Researcher: The target is an SH3b domain-containing protein from Aurantimonadaceae, possibly a single domain of it: MIRSLILCAATLAALATPATAAEVCGLDPNGDNYLAVREGPGSRFPELTRLGPSTYVDIIDVNASSTWFRVVAEGEPTGWVSARYTCR

The starting binder is a nanobody, numbered sequentially along its chain: QVQLVESGGGMVQPGGSLRLSCAASGFTFSDYDMSWVRRAPGKGPEWVSSIIVRLGVILYADSVKGRFTISRDNAKNTLYLQMNSLKPEDTALYYCAKHDGYGEDGDVDWGQGTQVTVSS

Folding the sequences together gives this model.
Amino acid sequence: MIRSLILCAATLAALATPATAAEVCGLDPNGDNYLAVREGPGSRFPELTRLGPSTYVDIIDVNASSTWFRVVAEGEPTGWVSARYTCR
Amino acid sequence: QVQLVESGGGMVQPGGSLRLSCAASGFTFSDYDMSWVRRAPGKGPEWVSSIIVRLGVILYADSVKGRFTISRDNAKNTLYLQMNSLKPEDTALYYCAKHDGYGEDGDVDWGQGTQVTVSS
């Protein structure tokens, strides 16, 4: 008598829906040609890393005024960027 | 004058569904970003979902993705949140918010909130 051992694996209950993709845009190539990624939603927060033009980002959070997005970029720390330099 | 009036809250069992509405007046509804934000007992505000006009996108917090759907009806000036597969962790006061992305962080209009209670 063979009994299949079906392990009822507790998978994480939600596969997250895909985040909305955007890209870094509108940077001044003759000035600061990067978008700062910060620890919080504001220019006073410490910078974690910098993203170049056309870097793809996934938007995962929004501050109350929608002026800052929390984003994920491949190989970079997750953090907050000014929303005005994001495009689709 | 901007007015935002939330409705549709109530008590449901885990796994249940609710549809929240936010009736808006006093502004050109389709021109502004709109959000749902919730506040659980003893916690600060938690962003749930937004419609971002400039990008033409809809965004969700990870905690609600696949379960909640934001939408709006511009003819009725009404924002909606369809909430499915509700969990006790979704218990909160749910606020509708209007924001334009151009002003200071304090340039957000809020409704009074509607209570959602998911009893275990």

How does it sit?

Modeller: Binder CDR2 residues I52, L55 and V57 cover the target's strand residues F69, C87 and R88. Binder R54 hydrogen-bonds to target A83 and T86, L59 meets target T20, and framework W47 rests on target V62. In CDR3, H99 and V108 meet the target loop bearing S65 and S66. All structures and binding changes here are computed, not measured.

Researcher: What does the trial of D33Y/V57Y give?

Modeller: Predicted affinity is far lower. D33 in CDR1 has no stable contact, while V57 lies against target R88. With two bulky tyrosines the binder cannot be placed reliably, and neither mutation can be blamed alone.

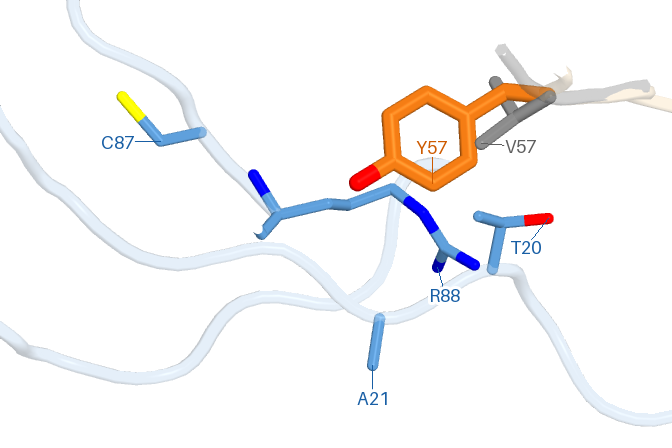
V57Y overlaid on the earlier pose near target T20, C87 and R88, with the old side chain gray, the new orange and target residues blue. Dashes in these pictures mark polar contacts in a single prediction; the text goes by what most predictions agree on, which may be fewer bonds.

Researcher: And D33E alone?

Modeller: It is inferior by the score, so the start remains the incumbent. Glutamate keeps the charge and adds one methylene, yet the pose becomes uncertain. The contacts do not explain why.

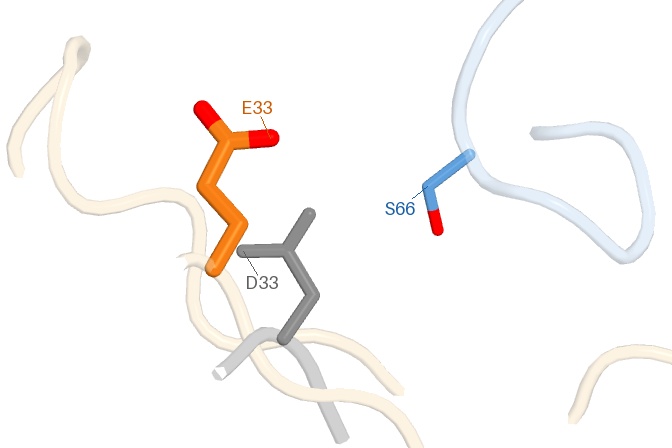
D33E beside target S66.

Researcher: What about R54I in CDR2?

Modeller: It is expected to reduce affinity greatly. Arginine hydrogen-bonds to the backbone of target A83 and T86 and to the T86 side chain. Isoleucine's side chain cannot do this, which may be why no dependable pose emerges.

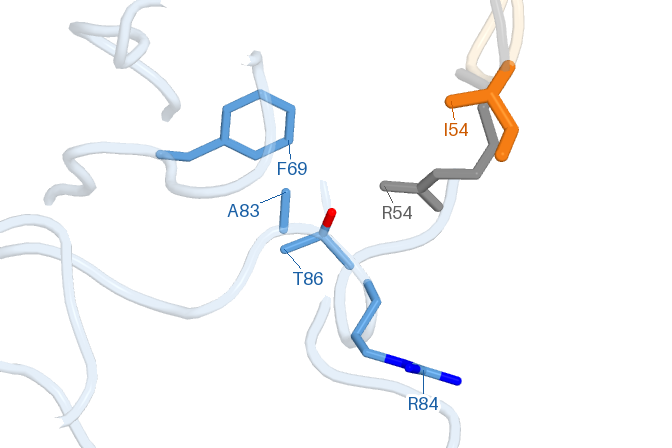
R54I overlaid on the earlier pose near target A83, R84 and T86.

Researcher: How does H99N in CDR3 fare?

Modeller: Predicted affinity is higher, and it becomes the incumbent. Like histidine, asparagine touches target S65 and hydrogen-bonds to S66, but it adds a bond to the A64 backbone. The smaller amide probably fits this polar loop more closely. Binder R54 also gains contact with target R84.

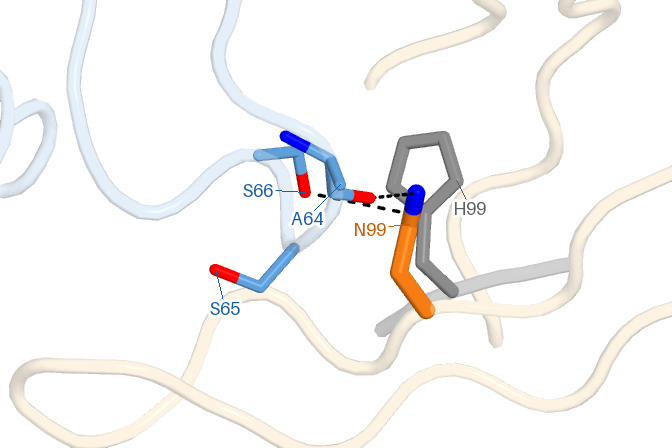
H99N with target A64, S65 and S66.

Researcher: And I52Q/N99Q on that background?

Modeller: The pair is far inferior by the score and has no reliable pose. One mutation puts a polar group where isoleucine meets target F69, and the other lengthens the side chain bonded to target A64 and S66. Either could be responsible.

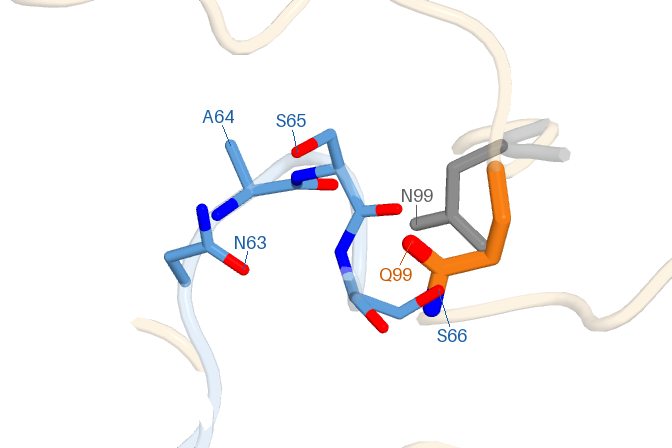
N99Q overlaid on the earlier pose near target A64, S65 and S66.

Researcher: What happens with L59N/G103Y?

Modeller: Predicted affinity is much lower. In the incumbent, L59 lies against target T20 and I59, while G103 in CDR3 grazes target T67 and R84. The variant's placement is uncertain, and lost hydrophobic contact cannot be separated from added loop bulk.

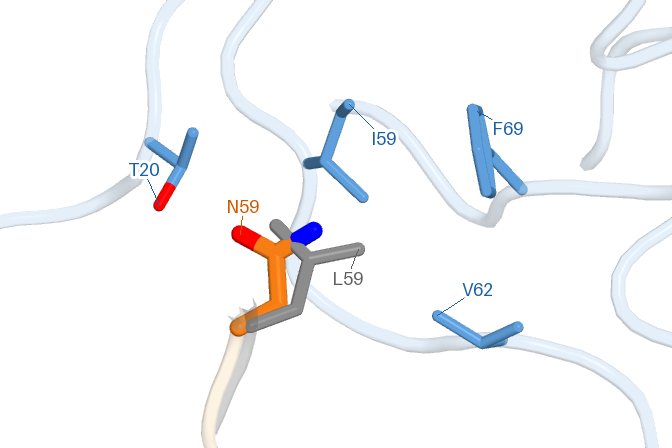
L59N overlaid on the earlier pose near target T20, I59 and V62.

Researcher: What does I52F do?

Modeller: It is expected to enhance affinity and is carried forward. Phenylalanine keeps the contact with target F69 and also reaches S66, suggesting that the ring fills more space. Binder S35 gains a hydrogen bond to target S66, and framework P45 meets target A64. Binder R54 trades packing against target R84 for a backbone bond and loses its bond to the T86 side chain, while binder N99 stops packing against target S65.

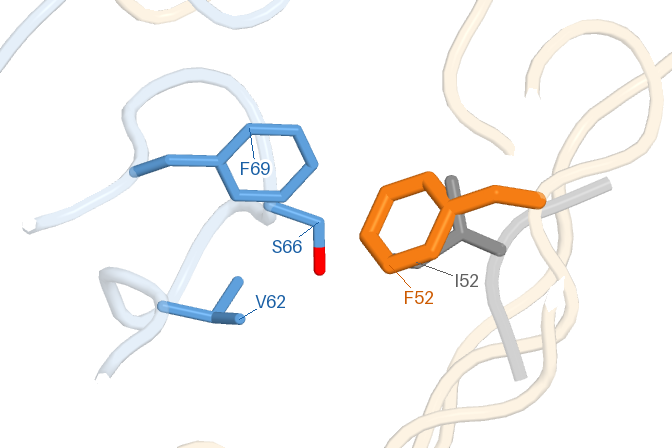
I52F with target V62, S66 and F69.

Researcher: And L59D in CDR2?

Modeller: By the score it is far inferior. Leucine touches target T20, whereas aspartate holds no lasting contact, and binder N99 loses a bond to the target S65 backbone. A short, charged side chain seems poorly suited here.

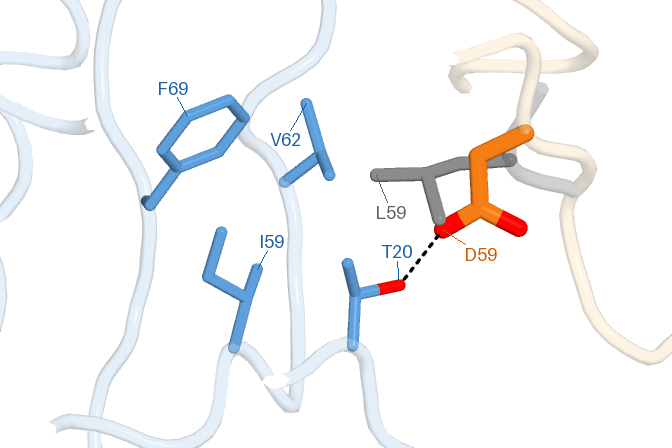
L59D with target T20, I59 and V62.

Researcher: How about F52Q/R54H?

Modeller: This is expected to reduce affinity sharply. It removes both the ring against target S66 and F69 and the arginine bonded to the backbone of target A83, R84 and T86. No trustworthy pose results, and each mutation's share is unknown.

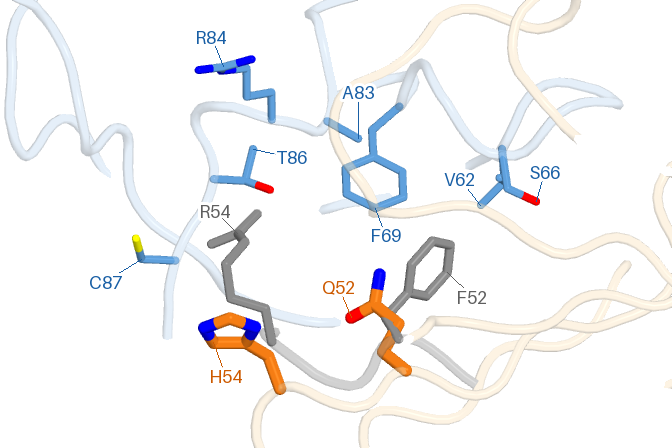
F52Q/R54H overlaid on the earlier pose near target S66, F69, A83, R84 and T86.

Researcher: And F52V/V108Y?

Modeller: Predicted affinity is lower. Valine at 52 loses target S66 and only brushes F69. In CDR3, Y108 lies against target S65 and T67, where V108 merely grazes S65. Binder N99 gains packing with target S66 and T67, and the G103 backbone bonds to target W68, but R54 loses its bond to target R84. Losing the ring at 52 may outweigh the gains, though this trial does not isolate it.

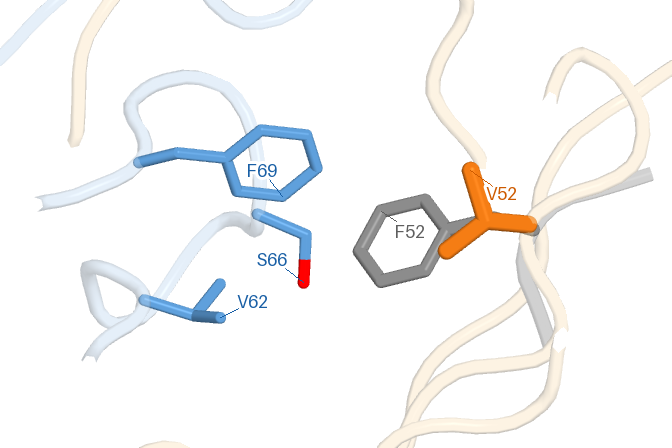
F52V with target V62, S66 and F69.

Researcher: What about S35T in CDR1?

Modeller: Predicted affinity is essentially unchanged, and the incumbent keeps serine. Both residues hydrogen-bond to target S66, and threonine's extra packing there brings no evident benefit.

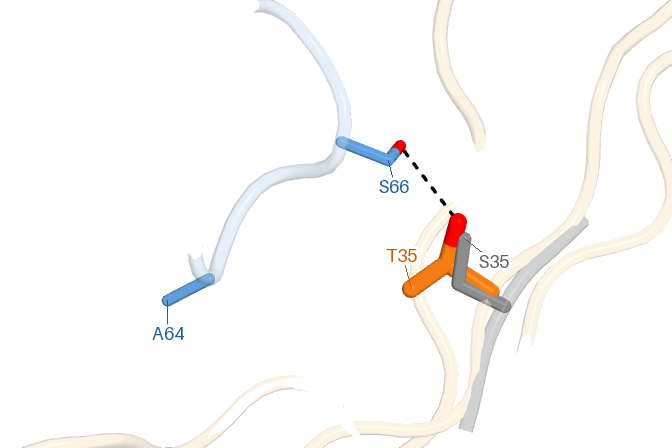
S35T with target A64 and S66.

Researcher: How does R54Y compare?

Modeller: It is far inferior by the score, with no reliable placement. A rigid aromatic side chain probably cannot reproduce the bonds that flexible arginine makes to the backbone of target A83, R84 and T86.

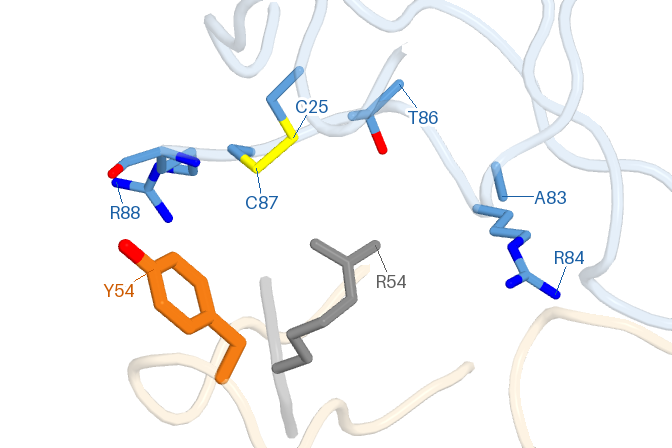
R54Y overlaid on the earlier pose near target A83, R84 and T86.

Researcher: And R54L?

Modeller: It is expected to reduce affinity, so arginine stays. Leucine gives up those backbone bonds and finds no stable contact instead. The penalty is milder than tyrosine's, for reasons the contacts do not reveal.

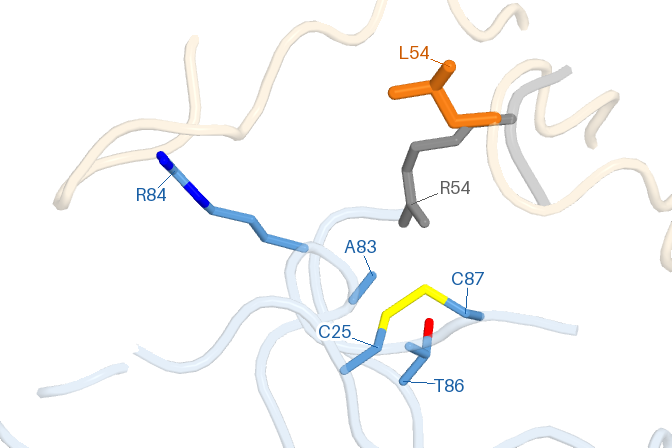
R54L with target A83, R84 and T86.

Researcher: What does G101I/G103S do in CDR3?

Modeller: Predicted affinity is higher, making this the incumbent. The glycines only skim the target, G101 at R84 and G103 at T67. Now I101 lies against target F69 and A83, while S103 grazes R84. Binder Y102 bonds to the target T86 backbone and E104 forms a salt bridge with target R84, although R54 loses its backbone bonds. Added hydrophobic contact and a less flexible loop may both help, but the credit belongs to the pair.

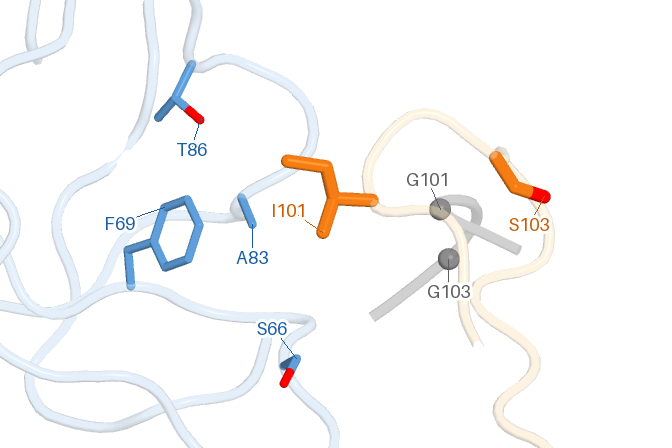
G101I/G103S with target S66, F69, A83 and T86.

Researcher: And D105S in the same loop?

Modeller: It is superior by the score and is kept. Neither residue makes a persistent target contact, so the contacts leave this gain unexplained.

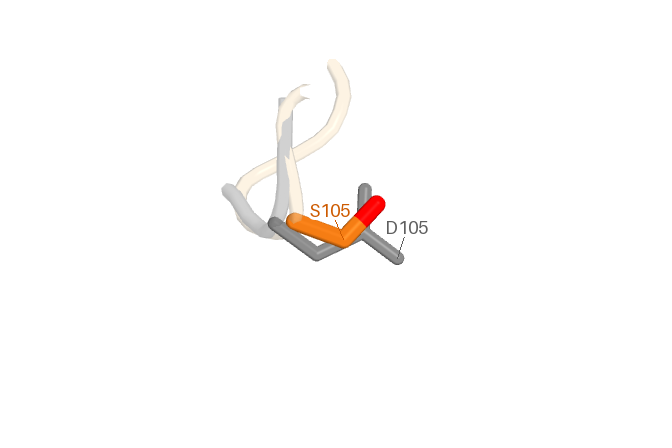
D105S, with no target residue near enough to draw.

Researcher: What about N99D?

Modeller: Predicted affinity is far lower, and the pose becomes uncertain. Asparagine bonds to the backbone of target S65 and S66. Aspartate has a similar shape but is charged and lacks the amide's hydrogen-bond donor, which suggests that this site needs neutrality, a donor or both.

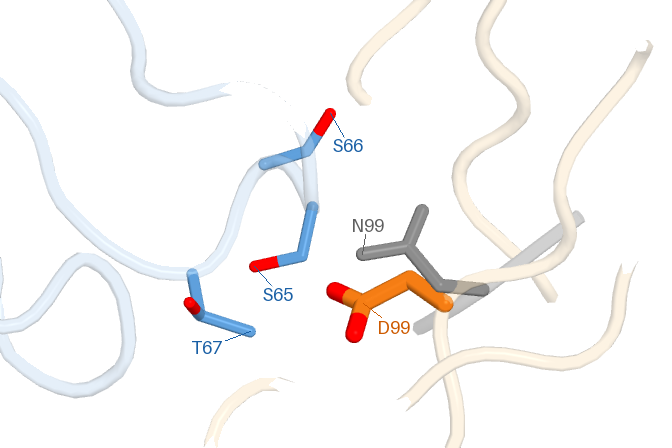
N99D with target S65, S66 and T67.

Researcher: Which variant ranks highest overall?

Modeller: The one carrying I52F/H99N/G101I/G103S/D105S, with predicted affinity far higher than the start's: QVQLVESGGGMVQPGGSLRLSCAASGFTFSDYDMSWVRRAPGKGPEWVSSIFVRLGVILYADSVKGRFTISRDNAKNTLYLQMNSLKPEDTALYYCAKNDIYSESGDVDWGQGTQVTVSS

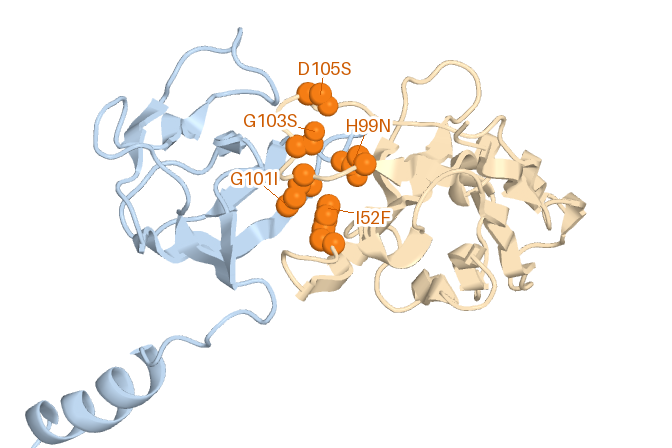
The whole final complex, with the target pale blue, the binder pale orange and side chains that differ from the start as orange spheres.

Researcher: What does this target want from a binder?

Modeller: The predictions favor hydrophobic cover for target F69, supplied by binder F52, L55 and I101, with leucine at binder 59 against target T20 and I59. At the target's A64 to S66 loop, they favor compact, neutral hydrogen-bonding groups: asparagine at binder 99 and serine or threonine at 35. Binder V37, P45, V108 and W110 pack around that loop, and W47 covers target V62.

Around target R84 and T86, the modelled interface uses the binder's aromatic Y102 and acidic E104, though neither is varied. Serine is favored over aspartate at binder 105. Arginine outranks every replacement tried at binder 54, but those comparisons precede the CDR3 mutations that cost it its backbone bonds.

The predictions argue against aspartate at binder 59 or 99, glutamate at 33, and hydrophobic or aromatic replacements at 54. Smaller or polar residues at 52 also look unfavorable, though that evidence comes only from paired mutations.